User: Which surface of HpcH/HpaI aldolase does this antibody Fv cover?

Target, possibly a single domain: MIGCDGKWAIHPSQIEIGNEVFAPDPEVAERAKRIVDAYAEAMDEGKGAVSVDGQMVDEATNKMAQDIVETAEAAGIL

Starting design: VH: QVKLVESGGGVVQPGRSLRLSCEASGFPISYYDMHWVRQAPGKGLEWVAVIKYSRGIKYYADSVKGRFTISRDNSKNTVFMQMDSLRAEDTAVYYCHRFFTSSRRASDYWGQGTLVTVSS VL: DIQMTQSPSTLSASVGDRVTITCRASQFISNKLAWYQQKPGKAPKLLIYKASSLLSGVPSRFSGSGSETHFTLTISSLQPDDVATYYCQEYSGLVWTFGQGTKVEIK

The two are predicted to dock like this:
């Protein structure tokens, strides 16, 4: 997991694996979903910056979150 | 301004193939799930397929599984649907559809549709 | 696949009437339900998502309610502009299902 929040983070290995071997924790999946949603909302609103839980979200973080959401959806967690 | 434009519909015989295109403008398709929804003349809406935004995982309605393939080319901002082994029951207007929801909002965009007619 | 059953198939009412359309899911879908309006020759238009959340720009006479498997769309005072076909749609999983539609007419 990657992050400095202390509660949850996104790990590169979880992003690379889209199957049941490394299905994400529900809390990780929910945060990833919030990131993806915030990014899409900002895109629809024409905003240049995205913040989740007080932290700026860049495109690389959004793509990592997208992969987690995709894995979680396929696993039935989301 | 978000815009979706379908093309590639036409009249074909059963068993033949068609390829539909949906050109998107005003947003990059790589950030949204993209859907096909069809409507047979005088009938209701039927969801057909989705291509997911991240790695492009694809899901299909049972009625088209194994015959239809959704795809995309992000560099052309275009979604495709290859329709093989067409049947009379596939006759419909085919809509390209972007549906997004979150806990606090949704957005909904449709193309004008493209007509596919499968008849002898 | 989840089955979505709408009722009635056709509804005829007078201007100003309260009308109710129901939609039942064959299995639990939480609140992952949308309502669409479609006028002849046009693409559908989203009215409601999350069962009860009204999109910006949709008249306040439209409301949605329900959860789990039973859902309703209500038009509190039917207007001529509301003549259309209405569809529910579940989006709870990876594949989605529309109801068969309800055509609303003015007497």
């Amino acid at each position: 997991m990657i992050g400095c929040d202390g509660k949850w983070a996104i790990h590169p290995s979880q992003i690379e694996i889209g199957n049941e071997v490394f299905a994400p924790d529900p809390e990780v999946a929910e945060r990833a979903k919030r990131i993806v949603d915030a990014y899409a909302e900002a895109m629809d609103e024409g905003k240049g910056a995205v913040s989740v839980d007080g932290q700026m979200v860049d495109e690389a973080t959004n793509k990592m979150a997208q992969d987690i959401v995709e894995t979680a959806e396929a696993a039935g967690i989301l | 301004q978000v815009k979706l434009v379908e093309s590639g519909g036409g009249v074909v015989q059963p068993g033949r193939s068609l390829r539909l295109s949906c050109e998107a403008s005003g947003f990059p398709i790589s950030y949204y799930d993209m859907h096909w929804v069809r409507q047979a003349p005088g009938k209701g809406l039927e969801w057909v397929a989705v291509i997911k935004y991240s790695r492009g995982i694809k899901y299909y309605a049972d009625s088209v599984k194994g015959r239809f393939t959704i795809s995309r080319d992000n560099s052309k901002n275009t979604v495709f649907m290859q329709m093989d082994s067409l049947r009379a029951e596939d006759t419909a207007v085919y809509y390209c559809h972007r549906f997004f929801t979150s806990s606090r909002r949704a957005s909904d965009y449709w193309g004008q549709g493209t007509l596919v007619t499968v008849s002898s | 696949d989840i089955q979505m059953t709408q009722s009635p198939s056709t509804l005829s009412a007078s201007v100003g009437d309260r009308v109710t359309i129901t939609c039942r899911a064959s299995q639990f879908i939480s609140n992952k339900l949308a309502w669409y309006q479609q006028k002849p020759g046009k693409a559908p238009k989203l009215l409601i998502y999350k069962a009860s959340s009204l999109l910006s720009g949709v008249p306040s006479r439209f409301s949605g309610s329900g959860s789990e498997t039973h859902f309703t769309l209500t038009i509190s005072s039917l207007q001529p502009d509301d003549v259309a076909t209405y569809y529910c749609q579940e989006y709870s999983g990876l594949v989605w299902t529309f109801g068969q539609g309800t055509k609303v007419e003015i007497k």

Advisor: It covers a helical, largely acidic surface spanning Val36 to Glu45 and Glu59 to Ala74, mostly through its heavy-chain loops. All structures and binding outcomes here are computed predictions, not laboratory measurements. H: and L: mark the binder's heavy and light chains, and target residues have no prefix. Numbering runs sequentially along each chain.

User: The first trial is L:L94W, in CDR-L3, where leucine rests against Glu73. Is binding tighter, looser or the same?

Advisor: About the same, by prediction. Tryptophan touches Ala74 as well as Glu73, but the extra bulk apparently adds little. The starting design remains the current lead.

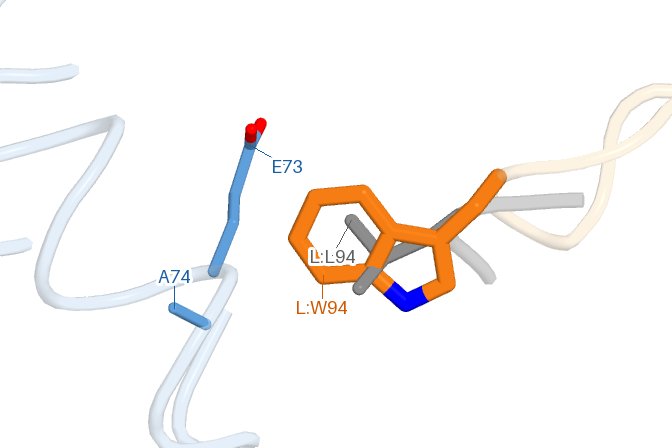
L:L94W beside Glu73 and Ala74, with the old side chain gray, the new one orange and target residues blue. Dashes in these pictures mark polar contacts in a single prediction; only those that persist from model to model count as bonds in the text.

User: Should I prioritize H:G56S? This CDR-H2 glycine only grazes Glu70.

Advisor: Yes, predicted binding rises greatly, and this becomes the current lead. Serine also just grazes Glu70, so contacts don't explain the gain. Replacing a flexible glycine may steady the loop.

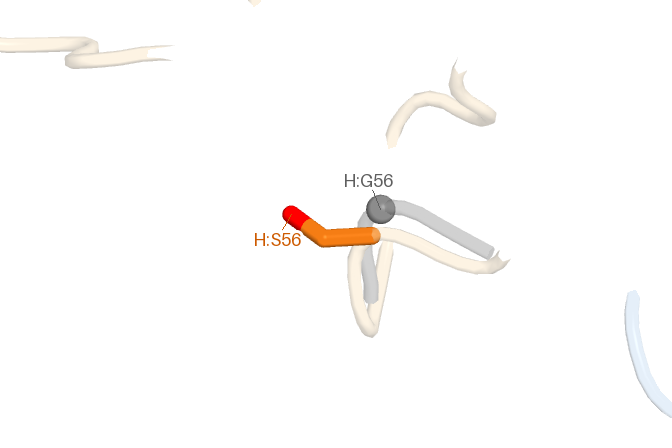
H:G56S, with no target residue near enough to draw.

User: H:Ser54 lies against Gln66 and Glu70, hydrogen-bonding to Asp67 and, through its backbone, Glu70. With H:S54H as the only difference, would binding stay the same?

Advisor: No, it is expected to decrease, so serine stays. Histidine touches all three residues and bonds to Gln66, but gives up the Asp67 hydrogen bond, which may be the cost.

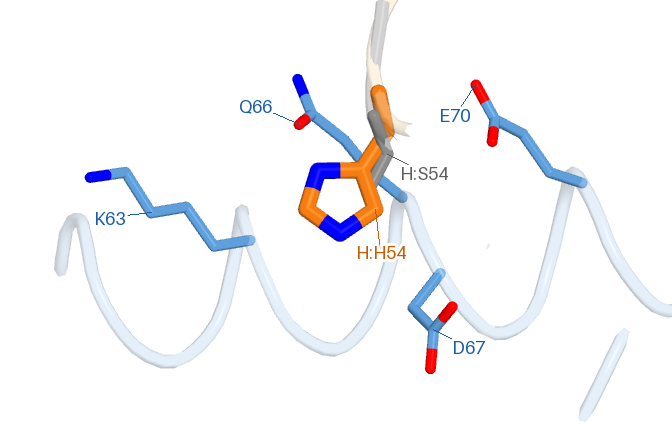
H:S54H among Lys63, Gln66, Asp67 and Glu70.

User: Evaluate H:Y32F+H:R55M+H:I57R. The CDR-H1 tyrosine touches Met43 and bonds to Asp44 and Ala40's backbone. The arginine touches Asp67 and bonds to Thr71, while the isoleucine meets Glu70.

Advisor: It probably matches the current lead in modelled binding and isn't kept. H:Phe32 touches Ala40 and Met43 without the hydrogen bonds, H:Met55 has no lasting contact, and H:Arg57 reaches Glu70 and Ala74. Gains and losses may cancel.

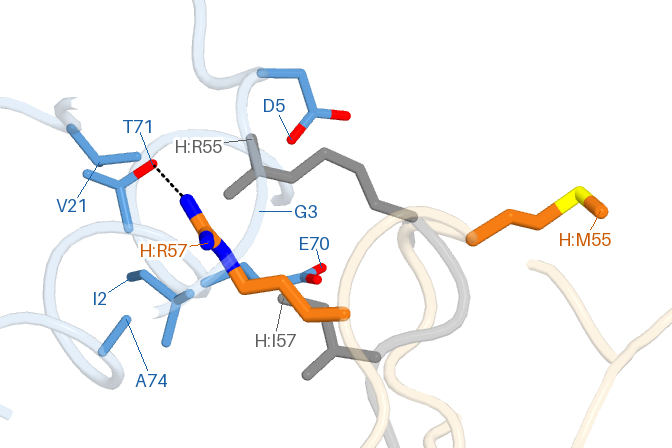
H:R55M+H:I57R, with nearby target residues including Glu70, Thr71 and Ala74.

User: In CDR-H3, H:Arg105 leans on Glu41 and forms a salt bridge with Glu45. What is the verdict on H:R105E?

Advisor: Much looser, the prediction says, so it is dropped. Glutamate still touches Glu41 but brings negative charge close to Glu41, Asp44 and Glu45, making repulsion the likely cause. Elsewhere, H:Ser30 loses its backbone bond to Gln66, and H:Tyr32 leaves Met43.

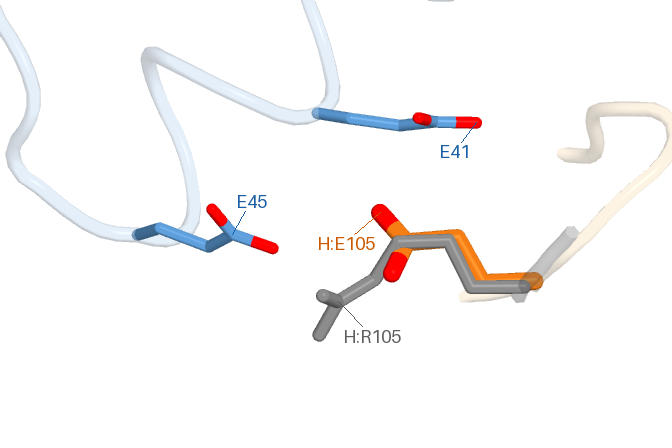
H:R105E beside Glu41 and Glu45.

User: Is H:P28F+H:K52Y+H:Y53M worth prioritizing? The proline touches Met43, the lysine pairs with Glu73, and the tyrosine lies across Val36, Gln66 and Glu70.

Advisor: No, predicted binding falls sharply, and the current lead stands. The variant cannot be placed reliably, so its contacts are unknown. Removing a salt bridge and a broadly packed ring could both hurt, but no single change can be blamed.

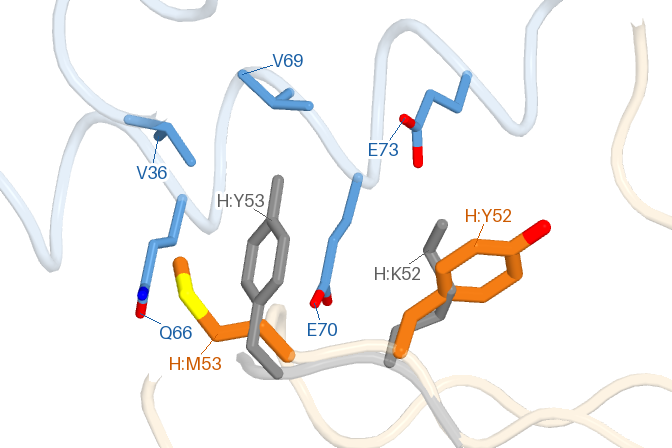
H:Y53M+H:K52Y laid onto the earlier design's pose, near Val36, Gln66, Val69, Glu70 and Glu73.

User: Would H:R55M+H:R98K+H:R105H leave binding unchanged? H:Arg55 contacts Asp67 and Thr71, while H:Arg98 and H:Arg105 form salt bridges with Asp44 and Glu45, respectively.

Advisor: No, it is predicted to increase, and all three changes join the current lead. H:Met55 lies along Asp67 and Glu70, its backbone bonding to Glu70. H:Lys98 keeps the Asp44 bridge, and H:His105 trades the Glu45 bridge for a hydrogen bond to Asp44. H:Tyr32 gains a bond to Asp44's backbone and H:Tyr53 reaches Val69, though H:Arg104 loses a bridge to Glu45. A closer fit around Asp44 may outweigh the lost charge pairs.

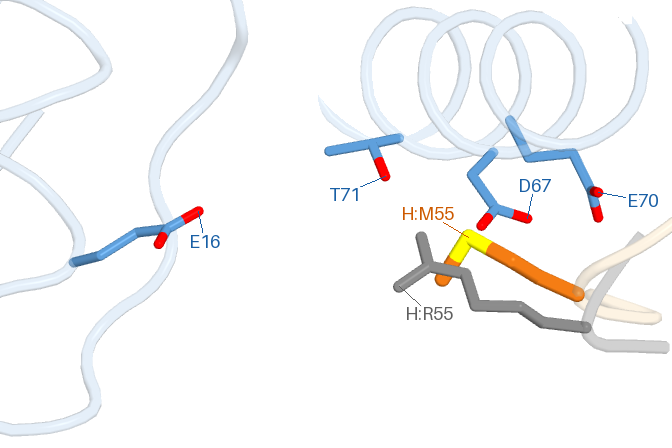
H:R55M with Glu16, Asp67, Glu70 and Thr71.

User: How does H:Y32R compare? The tyrosine now covers Ala40, Met43 and Asp44, hydrogen-bonding to Asp44's side chain and the backbones of Ala40 and Asp44.

Advisor: It is expected to underperform by a wide margin, so tyrosine stays. Arginine touches Ala40 and forms a salt bridge with Asp44, but loses the other packing and both backbone bonds. H:Tyr31 also loses its bond to Glu59. Complementary charge seems a poor substitute for the ring and hydroxyl.

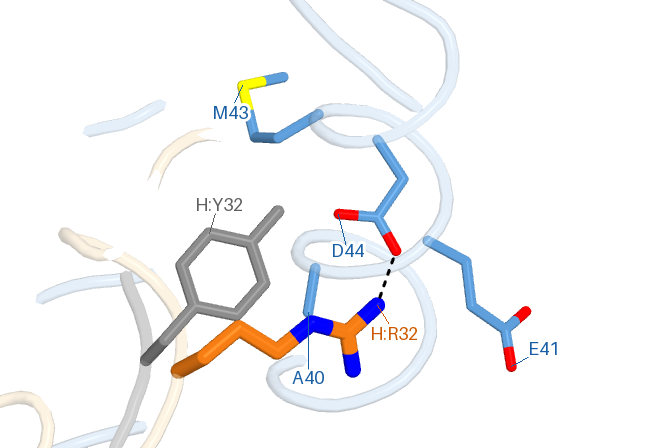
H:Y32R among Ala40, Glu41, Met43 and Asp44.

User: Give a verdict on H:Y32F+H:S54H+L:L55M. That same tyrosine is replaced, along with the serine, which now touches Lys63 and Gln66 and bonds to Asp67 and Glu70. The CDR-L2 leucine has no stable contact.

Advisor: Far looser in the prediction, and nothing carries forward. H:Phe32 retains the packing without the hydrogen bonds, H:His54 bonds to Asp67 but not Glu70, and L:Met55 stays unengaged. Neighboring CDR-H2 packing thins too. Losing bonds in both loops may be responsible.

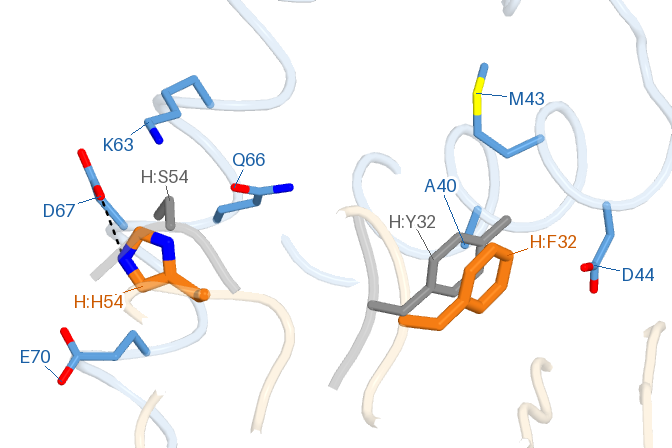
H:S54H+H:Y32F, with target residues including Ala40, Asp44, Asp67 and Glu70.

User: Should H:S54L+H:F100L+H:R104S be a priority? The serine bonds to Asp67 and Glu70, the phenylalanine covers Asp37, Ala40 and Glu41, and the arginine pairs with Glu41.

Advisor: No, computed binding drops steeply, and the set is discarded. No dependable pose emerges. A hydroxyl, an aromatic ring and a positive charge vanish together, and any of them could matter.

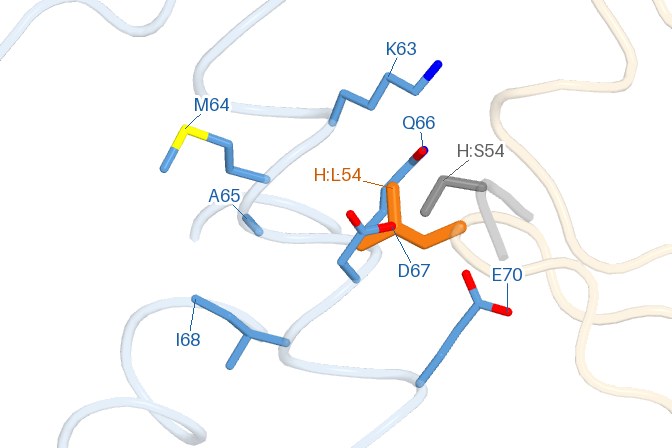
H:S54L laid onto the earlier design's pose, near residues including Lys63, Gln66, Asp67 and Glu70.

User: If H:S54F alone replaces that serine, with its bonds to Asp67 and Glu70, does binding stay the same?

Advisor: No, it is predicted to decrease greatly, and the current lead holds. Again the binder's placement is uncertain. A large ring that cannot hydrogen-bond probably suits this polar spot poorly.

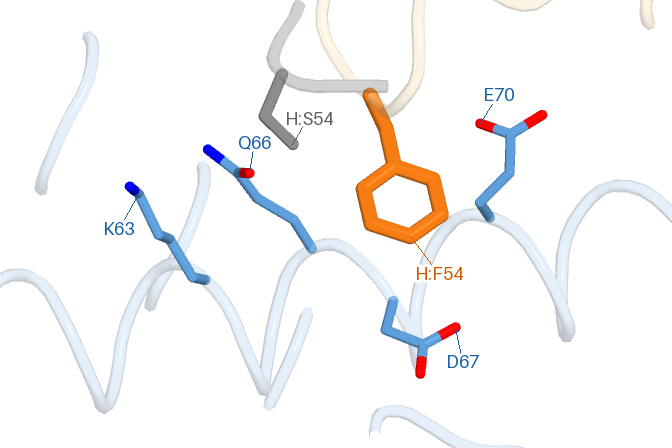
H:S54F with Lys63, Gln66, Asp67 and Glu70.

User: Evaluate H:D33A+H:S54H+L:K32N. The serine has those same contacts, while neither the CDR-H1 aspartate nor the CDR-L1 lysine consistently touches the target.

Advisor: It probably outperforms the current lead in modelled binding, and replaces it. H:His54 fits against Lys63, Gln66 and Asp67, bonding to Asp67 and, through its backbone, Gln66 and Glu70. H:Ala33 and L:Asn32 make no persistent contact. Removing an aspartate may help against an acidic target, but the credit cannot be assigned. Given the earlier trials, histidine's value seems to depend on its surroundings.

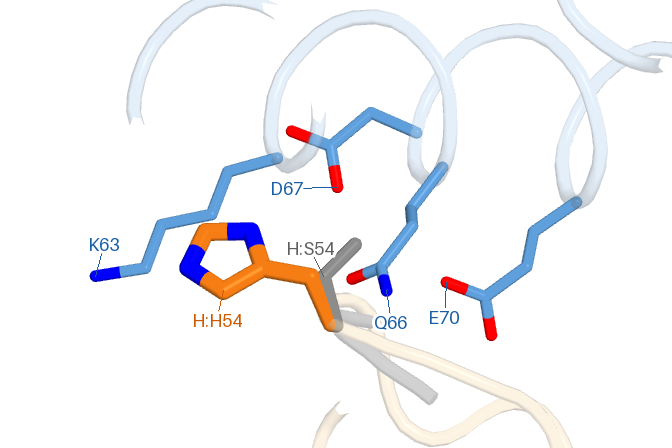
H:S54H beside Lys63, Gln66, Asp67 and Glu70.

User: Tighter, looser or the same for H:I57N+H:Y59W+L:L94I? The isoleucine touches Glu70 and bonds to it through the backbone, the tyrosine skims Glu73 and Ala74, and the leucine meets Glu73.

Advisor: Looser, as computed, so these are left behind. H:Asn57 adds a bond to Glu70's backbone, and both H:Trp59 and L:Ile94 touch Glu73. However, H:Pro28 leaves Met43 and H:Tyr53 leaves Val69, suggesting that local gains cost hydrophobic packing elsewhere.

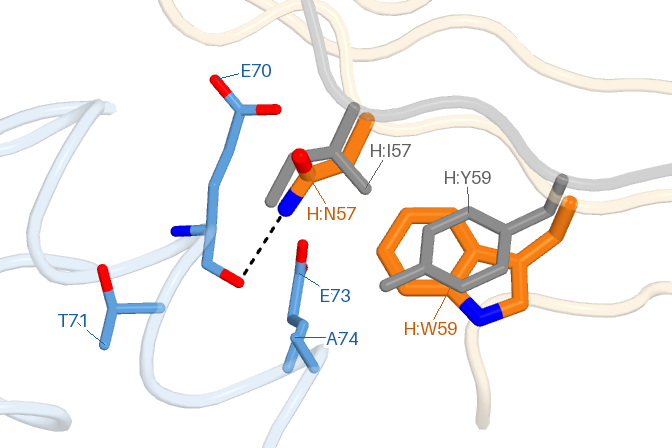
H:I57N+H:Y59W near Glu70, Thr71, Glu73 and Ala74.

User: Would you prioritize H:K52V+H:H54D+L:L94N? The lysine pairs with Glu73, the leucine touches it, and the histidine bonds to Gln66, Asp67 and Glu70.

Advisor: No, expected binding falls a long way, so none is adopted. Without a trustworthy pose, contacts offer no explanation. Removing a positive charge and adding a negative one near Asp67 and Glu70 is plausibly unfavorable.

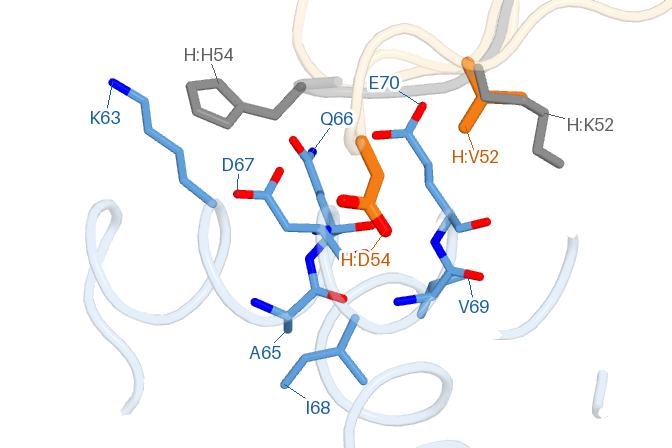
H:H54D+H:K52V laid onto the earlier design's pose, near residues including Lys63, Gln66, Asp67 and Glu70.

User: H:Ile57 still sits against Glu70. Would binding remain the same with only H:I57Y?

Advisor: Yes, roughly, according to the prediction, so isoleucine stays. Tyrosine preserves the packing and backbone bond with Glu70 and reaches Ala74, a contact that again seems to add little.

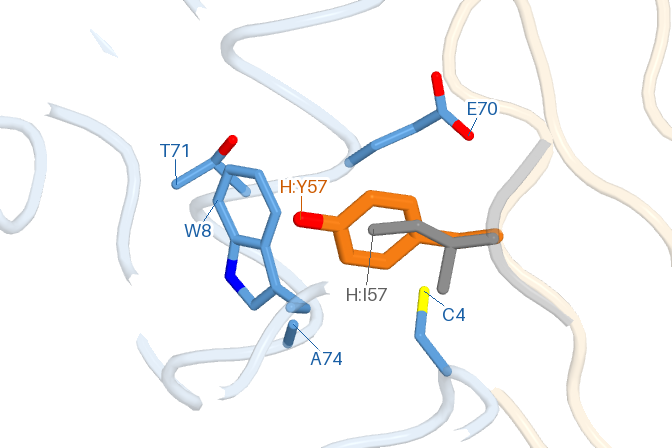
H:I57Y near Cys4, Trp8, Glu70, Thr71 and Ala74, with the old binder laid onto the new pose.

User: How does H:S30K+H:H54G+H:M55A compare with the current lead? The serine's backbone bonds to Gln66, the histidine lies against Lys63, Gln66 and Asp67, and the methionine covers Asp67 and Glu70.

Advisor: It is predicted to underperform and is set aside. H:Lys30 keeps the backbone bond and adds a salt bridge with Glu59. But H:Gly54 retains only its backbone bond to Glu70, H:Ala55 disengages, and H:Ser56 loses a backbone bond to Glu70. Packing on Met43 and Val69 also thins. Trimming CDR-H2 probably costs more than the bridge supplies.

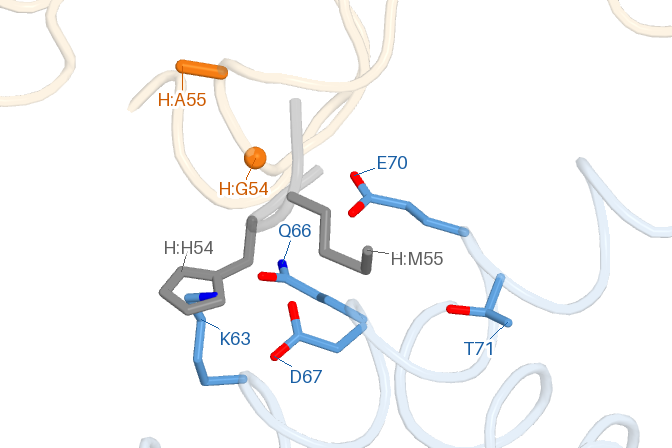
H:H54G+H:M55A near Lys63, Gln66, Asp67, Glu70 and Thr71.

User: Which design comes out best overall?

Advisor: The one carrying H:D33A+H:S54H+H:R55M+H:G56S+H:R98K+H:R105H+L:K32N. It is predicted to bind far better than the start, with a confidently modelled interface.

Its sequence: VH: QVKLVESGGGVVQPGRSLRLSCEASGFPISYYAMHWVRQAPGKGLEWVAVIKYHMSIKYYADSVKGRFTISRDNSKNTVFMQMDSLRAEDTAVYYCHKFFTSSRHASDYWGQGTLVTVSS VL: DIQMTQSPSTLSASVGDRVTITCRASQFISNNLAWYQQKPGKAPKLLIYKASSLLSGVPSRFSGSGSETHFTLTISSLQPDDVATYYCQEYSGLVWTFGQGTKVEIK

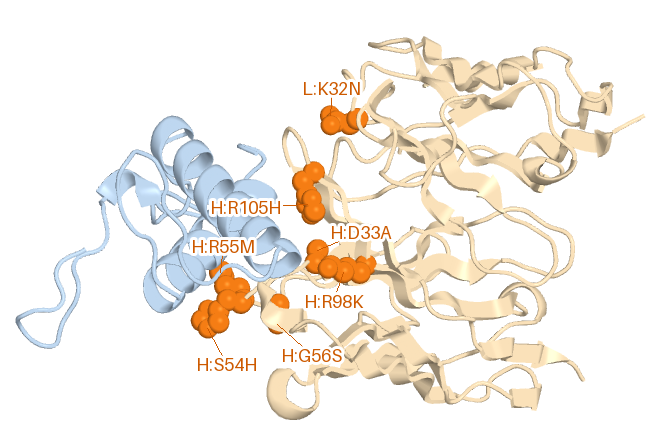
The whole final complex, with the target pale blue, the binder pale orange and side chains that differ from the start as orange spheres.

User: What does this target want from a binder?

Advisor: Around Ala40 to Asp44, the predictions favor aromatic packing combined with hydrogen-bond donors. H:Tyr32 supplies both, flanked by the rings of H:Tyr31 and H:Phe100, while H:Lys98, H:His105 and H:Ser107 converge on Asp44.

Along Gln66 to Glu73, they favor a CDR-H2 whose backbone bonds to Glu70, with H:Ser56 in place of glycine, the only gain traced to a single change. The best design keeps positive H:Lys52 for Glu73 and packs with H:Tyr53 and H:Met55, though these are only varied in groups. H:54 appears to need a polar side chain that bonds to Asp67: serine, or histidine in a suitable setting.

The predictions argue against glutamate at H:105, arginine at H:32 and phenylalanine at H:54, and less directly against leucine, aspartate or glycine at H:54. Larger rings at H:57 or L:94 bring no clear gain, and a new salt bridge seems not to be worth sacrificing existing packing and hydrogen bonds.